Designing a minibinder against an IS4 family transposase

The target was an IS4 family transposase from Paraburkholderia: SWRIFWLTMISRCAPQAPAEAAFTSTEMDLLERLVPDLPAAAQAPPLLRNLIKVARLGGYLARASDAPPGNTVTWRGMQRLTDIQLGYELALNRSG

The binder started from this sequence: SEEERFDDHMDFQRDFLKRLAKVVKASGGSRDSATDKRVRKAAKEAAKEFKRRFKDSDRREAIVANLEQLAEAVIKGTFDFDEFERLA

This is the structural model for those sequences.
Amino acid sequence: SWRIFWLTMISRCAPQAPAEAAFTSTEMDLLERLVPDLPAAAQAPPLLRNLIKVARLGGYLARASDAPPGNTVTWRGMQRLTDIQLGYELALNRSG
Amino acid sequence: SEEERFDDHMDFQRDFLKRLAKVVKASGGSRDSATDKRVRKAAKEAAKEFKRRFKDSDRREAIVANLEQLAEAVIKGTFDFDEFERLA
């Protein structure tokens, strides 16, 4: 979808853009909890760092020799993050 | 909500890119200085419009910076309009 294209394109064309331009605060918090940084990715700008975490949820291996994540693994990762966020929010809305 | 404002910001950026696509197509895909000037002008106008329309946005500076960076990517020829049009 449009969001996946925008995420992959902005990470190439505007790598120093703030992560807040590309991700909600909830998404970033969940990614931080779900996906530990790999050594190479830890030094990436915040936007790219979060995009790599999304892609890893979708199956991106993030080996040193790998090309940047493509749209397919990023889309899969975003679908998974969306489902996780829904579950997280439903759990928060349970009272008593 | 943050998600609603975020979606509005994304829609604005998508509309901006649609405008840039038209500018580039009108030039026949040619990267010349006149087309570059039109792209930069569109980015400056879009930045002003974004600031007026979303004056209370906590993402205002980030989005303005991104509009400018997208315009420069278009000028450099690193933006993939064919993929954008398939997905938009």

All structures and changes in binding were computed, not measured.

The first variant, Glu2→His/Arg59→Met, left predicted affinity about the same. In the starting binder, Glu2 on helix 1 rested against target Thr24 and hydrogen-bonded to Ser25, while the binder's loop residue Arg59 bonded to the backbone of target Glu20. Neither replacement could be placed reliably, so the fate of those contacts was unclear. The starting design was kept.

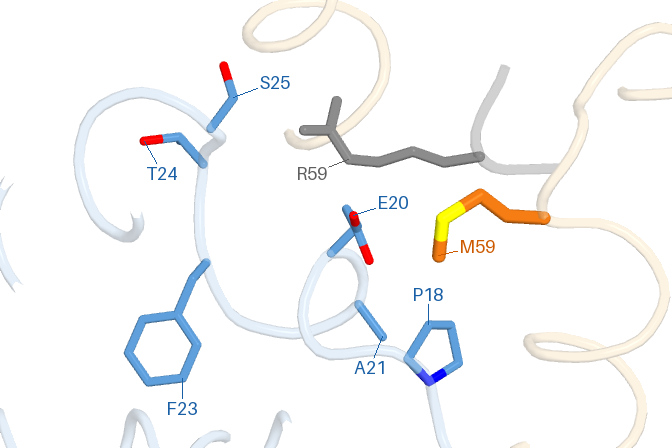
Arg59→Met near target Glu20, Phe23 and Ser25, with the old side chain gray, the new one orange and the target's residues blue. These views use one predicted model apiece and draw its polar contacts as dashes; only those that persist from model to model count as bonds in the text.

Glu2→His/Glu3→Ser/Gln69→Ile made little difference to predicted binding. Besides Glu2, it replaced Glu3, which hydrogen-bonded to target Gln85 but lay near the like charge of target Glu89, and Gln69 on helix 3, which touched target Ala14. The variant's pose was too uncertain to explain the result, and it was set aside.

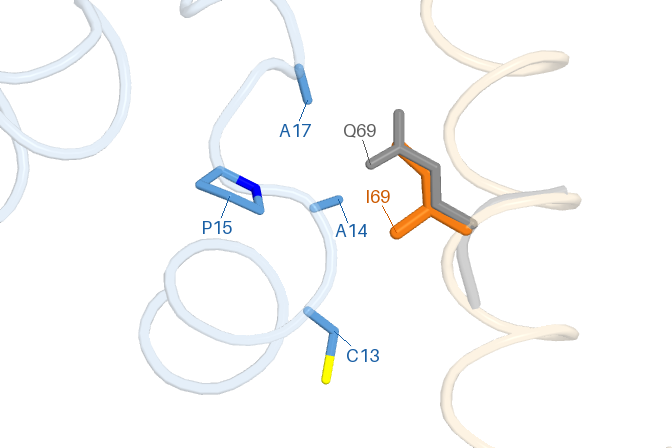
Gln69→Ile, laid onto the earlier design's pose, beside target Cys13, Ala14, Pro15 and Ala17.

With Gln69→Ala alone, predicted affinity again held level. The alanine's position was uncertain, but the result suggested that the long glutamine side chain added little beside target Ala14. The starting sequence remained the best design so far.

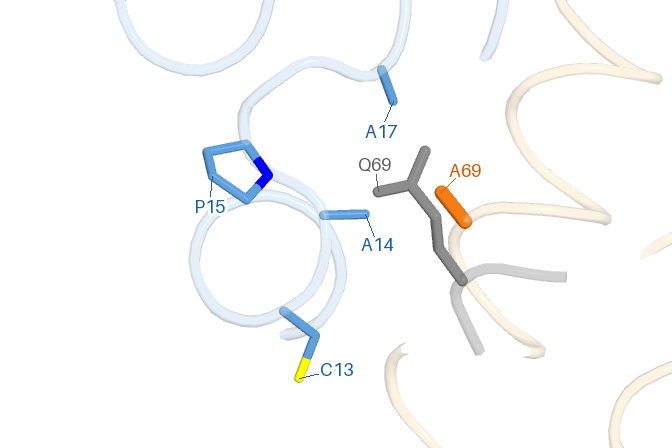
Gln69→Ala with target Cys13, Ala14, Pro15 and Ala17.

Glu83→His, on helix 4, neither improved nor harmed the modelled interface appreciably. Histidine kept the glutamate's contact with target Phe5 but lost its hydrogen bond to target Asn71, while binder Leu17 and Leu70 gained contact with target Trp6. The gains may have offset the loss. Glu83 stayed.

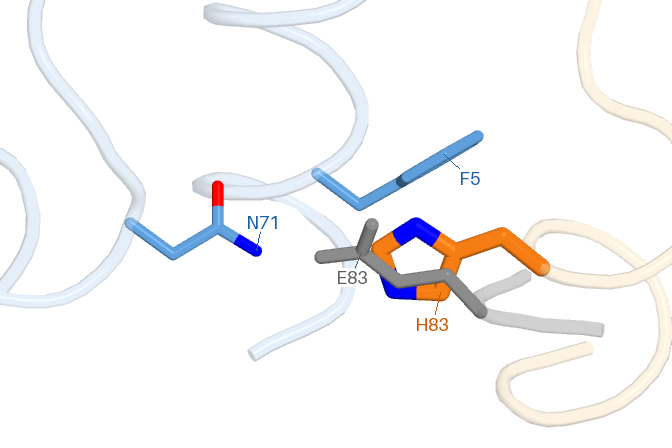
Glu83→His beside target Phe5 and Asn71.

Asn66→Thr, on helix 3, was predicted to boost binding. Asparagine had leaned on target Ile10, and threonine reached Ala17 and Ala21 as well. Its methyl group probably suited this small nonpolar patch better than a polar amide did. This variant became the best design so far.

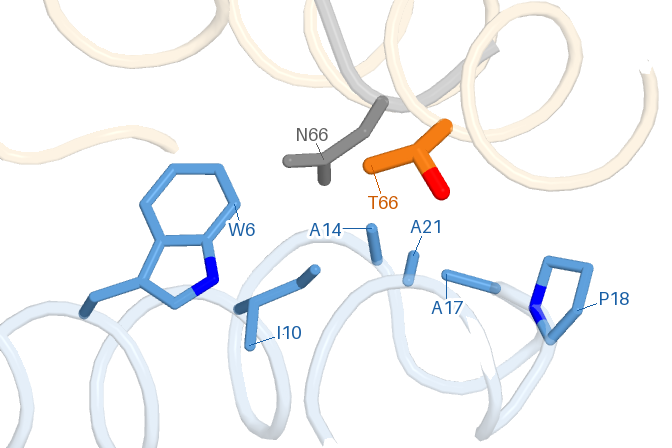
Asn66→Thr among target residues including Ile10, Ala17 and Ala21.

With Glu3→Asn/Ala62→Met/Leu70→Ile, predicted affinity fell. Binder Asn3 only grazed the target and lacked the glutamate's hydrogen bond to target Gln85. On helix 3, Met62 kept the contact with target Pro18 and added Glu20, whereas Ile70 lost even the leucine's faint touch on target Ala14. New contacts elsewhere, including hydrogen bonds from binder Arg59 to target Phe23 and Ser25, did not compensate. No single substitution could be blamed, and all were dropped.

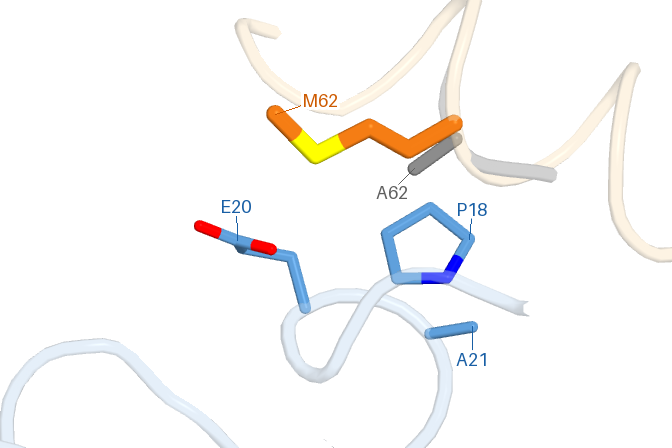
Ala62→Met next to target Pro18, Glu20 and Ala21.

Leu67→Met/Leu87→Asn improved the modelled interface. Binder position 67, on helix 3, had no lasting contact with the target as either residue, and position 87, on helix 4, lay against target Phe5 both before and after. The contacts therefore did not explain the gain. Both substitutions were carried forward.

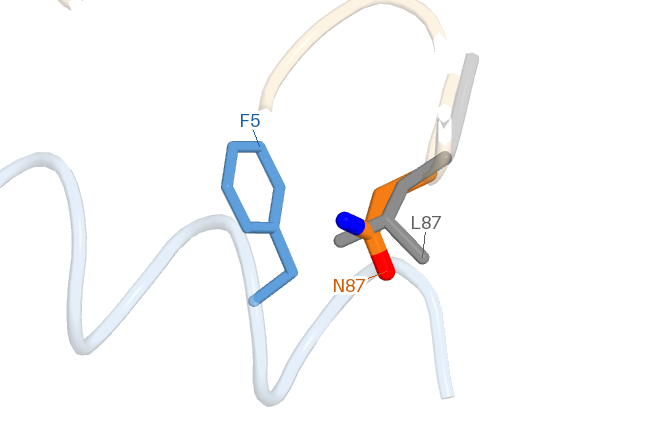
Leu87→Asn beside target Phe5.

Arg14→Lys, on helix 1, had essentially no effect on predicted affinity. Both side chains rested against target Trp2. Each offers a tryptophan ring a run of methylene groups ending in a positive charge, which may be why they were interchangeable. The variant was not adopted.

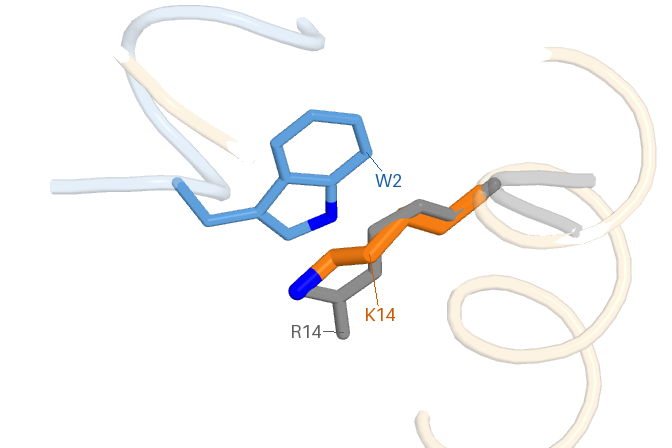
Arg14→Lys beside target Trp2.

Arg14→Leu/Phe84→Trp was predicted to diminish binding. Binder Leu14 still met target Trp2, though without a charge. On helix 4, Phe84 had touched target Phe5, and the larger tryptophan extended to Trp2 and Trp6 too, while binder Met10 lost contact with target Arg3. Either the missing charge or a shift forced by the bulkier ring could have outweighed the wider contact. Neither substitution was kept.

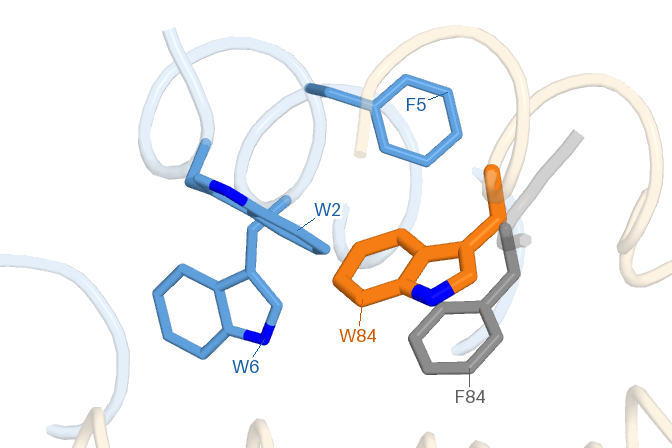
Phe84→Trp with target Trp2, Phe5 and Trp6.

After Ala73→Ser, on helix 3, the modelled interface was about as good as before. Serine sat against target Cys13 just as alanine had, suggesting that a small hydroxyl group fitted there but brought no benefit. Alanine was retained.

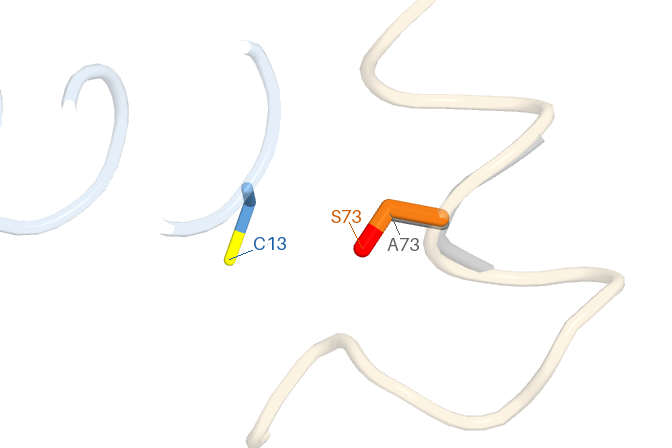
Ala73→Ser beside target Cys13.

Phe6→His/Glu83→Tyr made predicted affinity fall sharply. On helix 1, Phe6 had nestled against target Arg3, Ala22, Phe23 and Thr24. Histidine kept those neighbours and hydrogen-bonded to Arg3, but it put a polar ring against a partly nonpolar surface. Binder Glu83 by now formed a salt bridge with target Arg12, which tyrosine gave up while touching target Phe5 and Thr8. Binder Ala73 also came away from target Cys13. The added polarity and the lost charge pair were both plausible causes, although Glu83→His had been tolerated in the starting design. The variant was discarded.

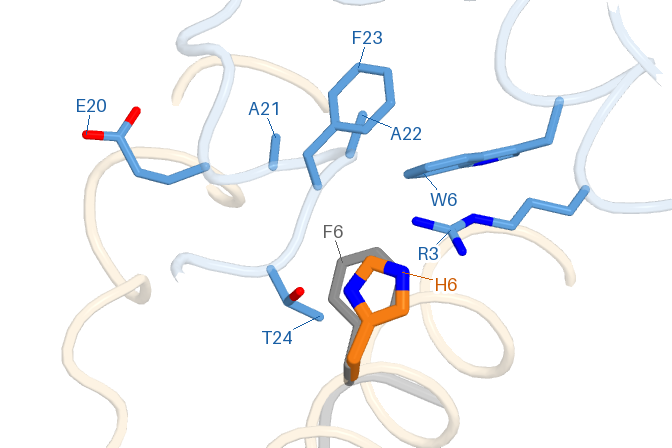
Phe6→His among target residues including Arg3, Ala22, Phe23 and Thr24.

With Leu70→Phe/Phe79→Gly, the modelled interface deteriorated. Phe79, in a binder loop, had covered target Met9 and Cys13, and glycine left only a glancing contact with Cys13. The new Phe70 reached those same target residues in place of the leucine's contact with Ala14, but binder Glu2 and Met10 lost their packing against target Thr24 and Arg3, respectively. A ring supplied from helix 3 apparently could not stand in for the one in the loop, and the pair was dropped.

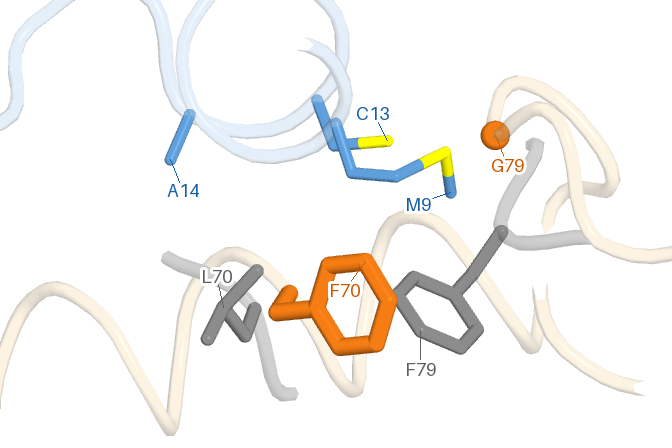
Leu70→Phe/Phe79→Gly with target Met9, Cys13 and Ala14.

Ala73→Leu/Phe79→Leu was predicted to diminish binding greatly. Binder Leu79 still touched target Met9 and Cys13, and Leu73 added target Ala14 to its contact with Cys13. Meanwhile, target Ala17 changed partners from binder Thr66 to Gln69. Since alanine and serine both fitted at position 73, leucine may have been large enough to displace helix 3, though losing the aromatic ring at 79 could also have mattered. The best design so far was unchanged.

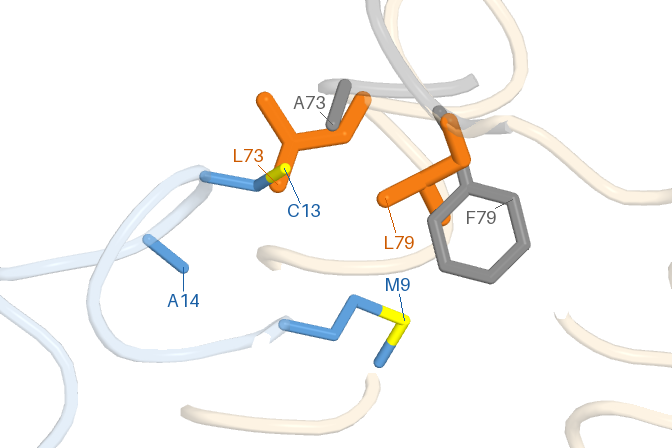
Ala73→Leu/Phe79→Leu with target Met9, Cys13 and Ala14.

With Phe6→Leu/Arg59→Lys, predicted affinity rose. Binder Leu6 gave up the phenylalanine's contacts with target Arg3 and Thr24 but stayed against the nonpolar Ala22 and Phe23. Where Arg59 had touched target Glu20 and bonded to its backbone, lysine hydrogen-bonded to the backbones of both Glu20 and Phe23. A compact hydrophobic side chain may have fitted better, or the lysine's amino group may have helped by bridging backbone carbonyls. Their effects were not separated, and both were carried forward.

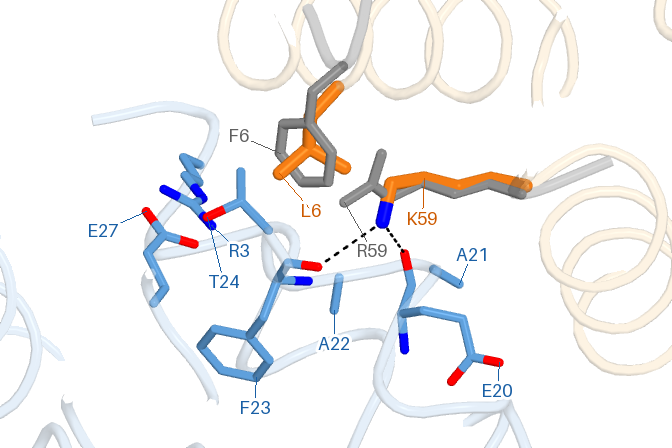
Phe6→Leu/Arg59→Lys near target Arg3, Glu20, Ala22, Phe23 and Thr24.

Met10→Phe/Ile63→Val left predicted binding much as it was. On helix 1, Phe10 kept the methionine's contacts with target Arg3 and Trp6 and added Ala22. On helix 3, the shorter Val63 scarcely reached target Ala21, which isoleucine had packed against. A gain and a loss may have cancelled, and neither substitution was taken up.

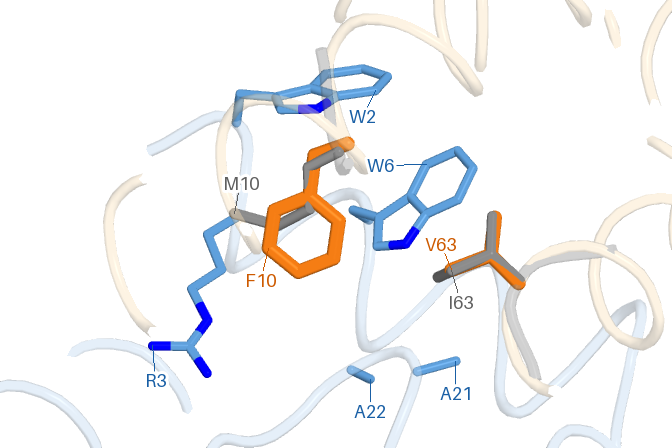
Met10→Phe/Ile63→Val near target Arg3, Trp6, Ala21 and Ala22.

Arg14→Lys/Leu17→Met/Ala88→Val improved the modelled interface. Binder Lys14 stayed against target Trp2, which the binder's terminal residue 88 only brushed as either alanine or valine. On helix 1, Leu17 had touched target Met9, whereas methionine met target Trp6, and binder Leu70, Phe79 and Phe84 also gained contact with that ring. Because Arg14→Lys alone had been neutral, closer packing around Trp6, helped by the flexible methionine, was a plausible explanation, though no variant isolated it. All three substitutions were kept.

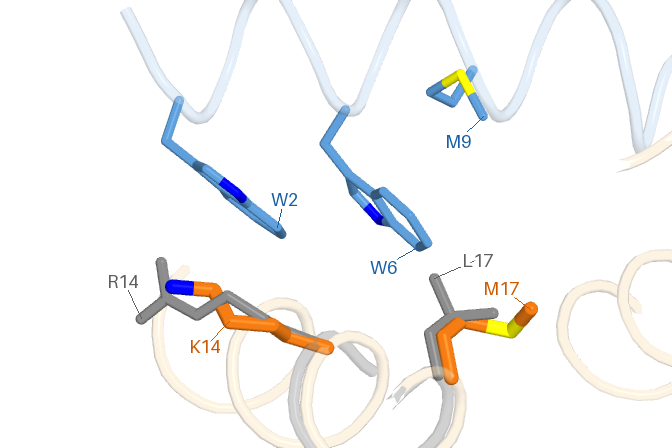
Arg14→Lys/Leu17→Met with target Trp2, Trp6 and Met9.

That variant was the best design overall, with a confidently modelled interface and far better predicted binding than the start. It carried Phe6→Leu/Arg14→Lys/Leu17→Met/Arg59→Lys/Asn66→Thr/Leu67→Met/Leu87→Asn/Ala88→Val, giving this sequence: SEEERLDDHMDFQKDFMKRLAKVVKASGGSRDSATDKRVRKAAKEAAKEFKRRFKDSDKREAIVATMEQLAEAVIKGTFDFDEFERNV

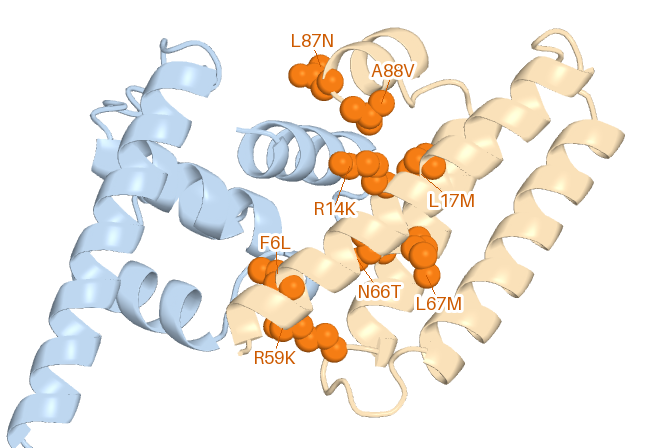
The final complex, with the target pale blue, the binder pale orange and the side chains that differ from the start as orange spheres.

For this target, the predictions favored a hydrophobic centre built around its Trp6, Phe5, Met9 and Cys13. The binder supplied flexible methionines at 10 and 17, leucine at 70 and phenylalanines at 79 and 84, with Gln13 also lying against Trp6. Around that centre, they favored modest side chains: leucine at binder position 6 against target Ala22 and Phe23, threonine at 66 against target Ile10 and Ala17, and alanine or serine at 73 against target Cys13. Asn66→Thr was the only substitution shown to raise predicted affinity by itself.

At the edges, the favored design used charged residues. Binder Glu2 and Glu3 hydrogen-bonded to target Ser25 and Gln85, respectively, Lys59 bonded to the target backbone at Glu20 and Phe23, Glu83 paired with target Arg12, and Lys14 lay against target Trp2, although several of these could be replaced with little effect. The changes to avoid, each seen only in combination, were a polar ring at binder position 6, an uncharged residue at 14, extra bulk at 62, 73 or 84, and loss of the aromatic ring at 79. Reaching more of the target with a larger side chain did not reliably improve predicted binding.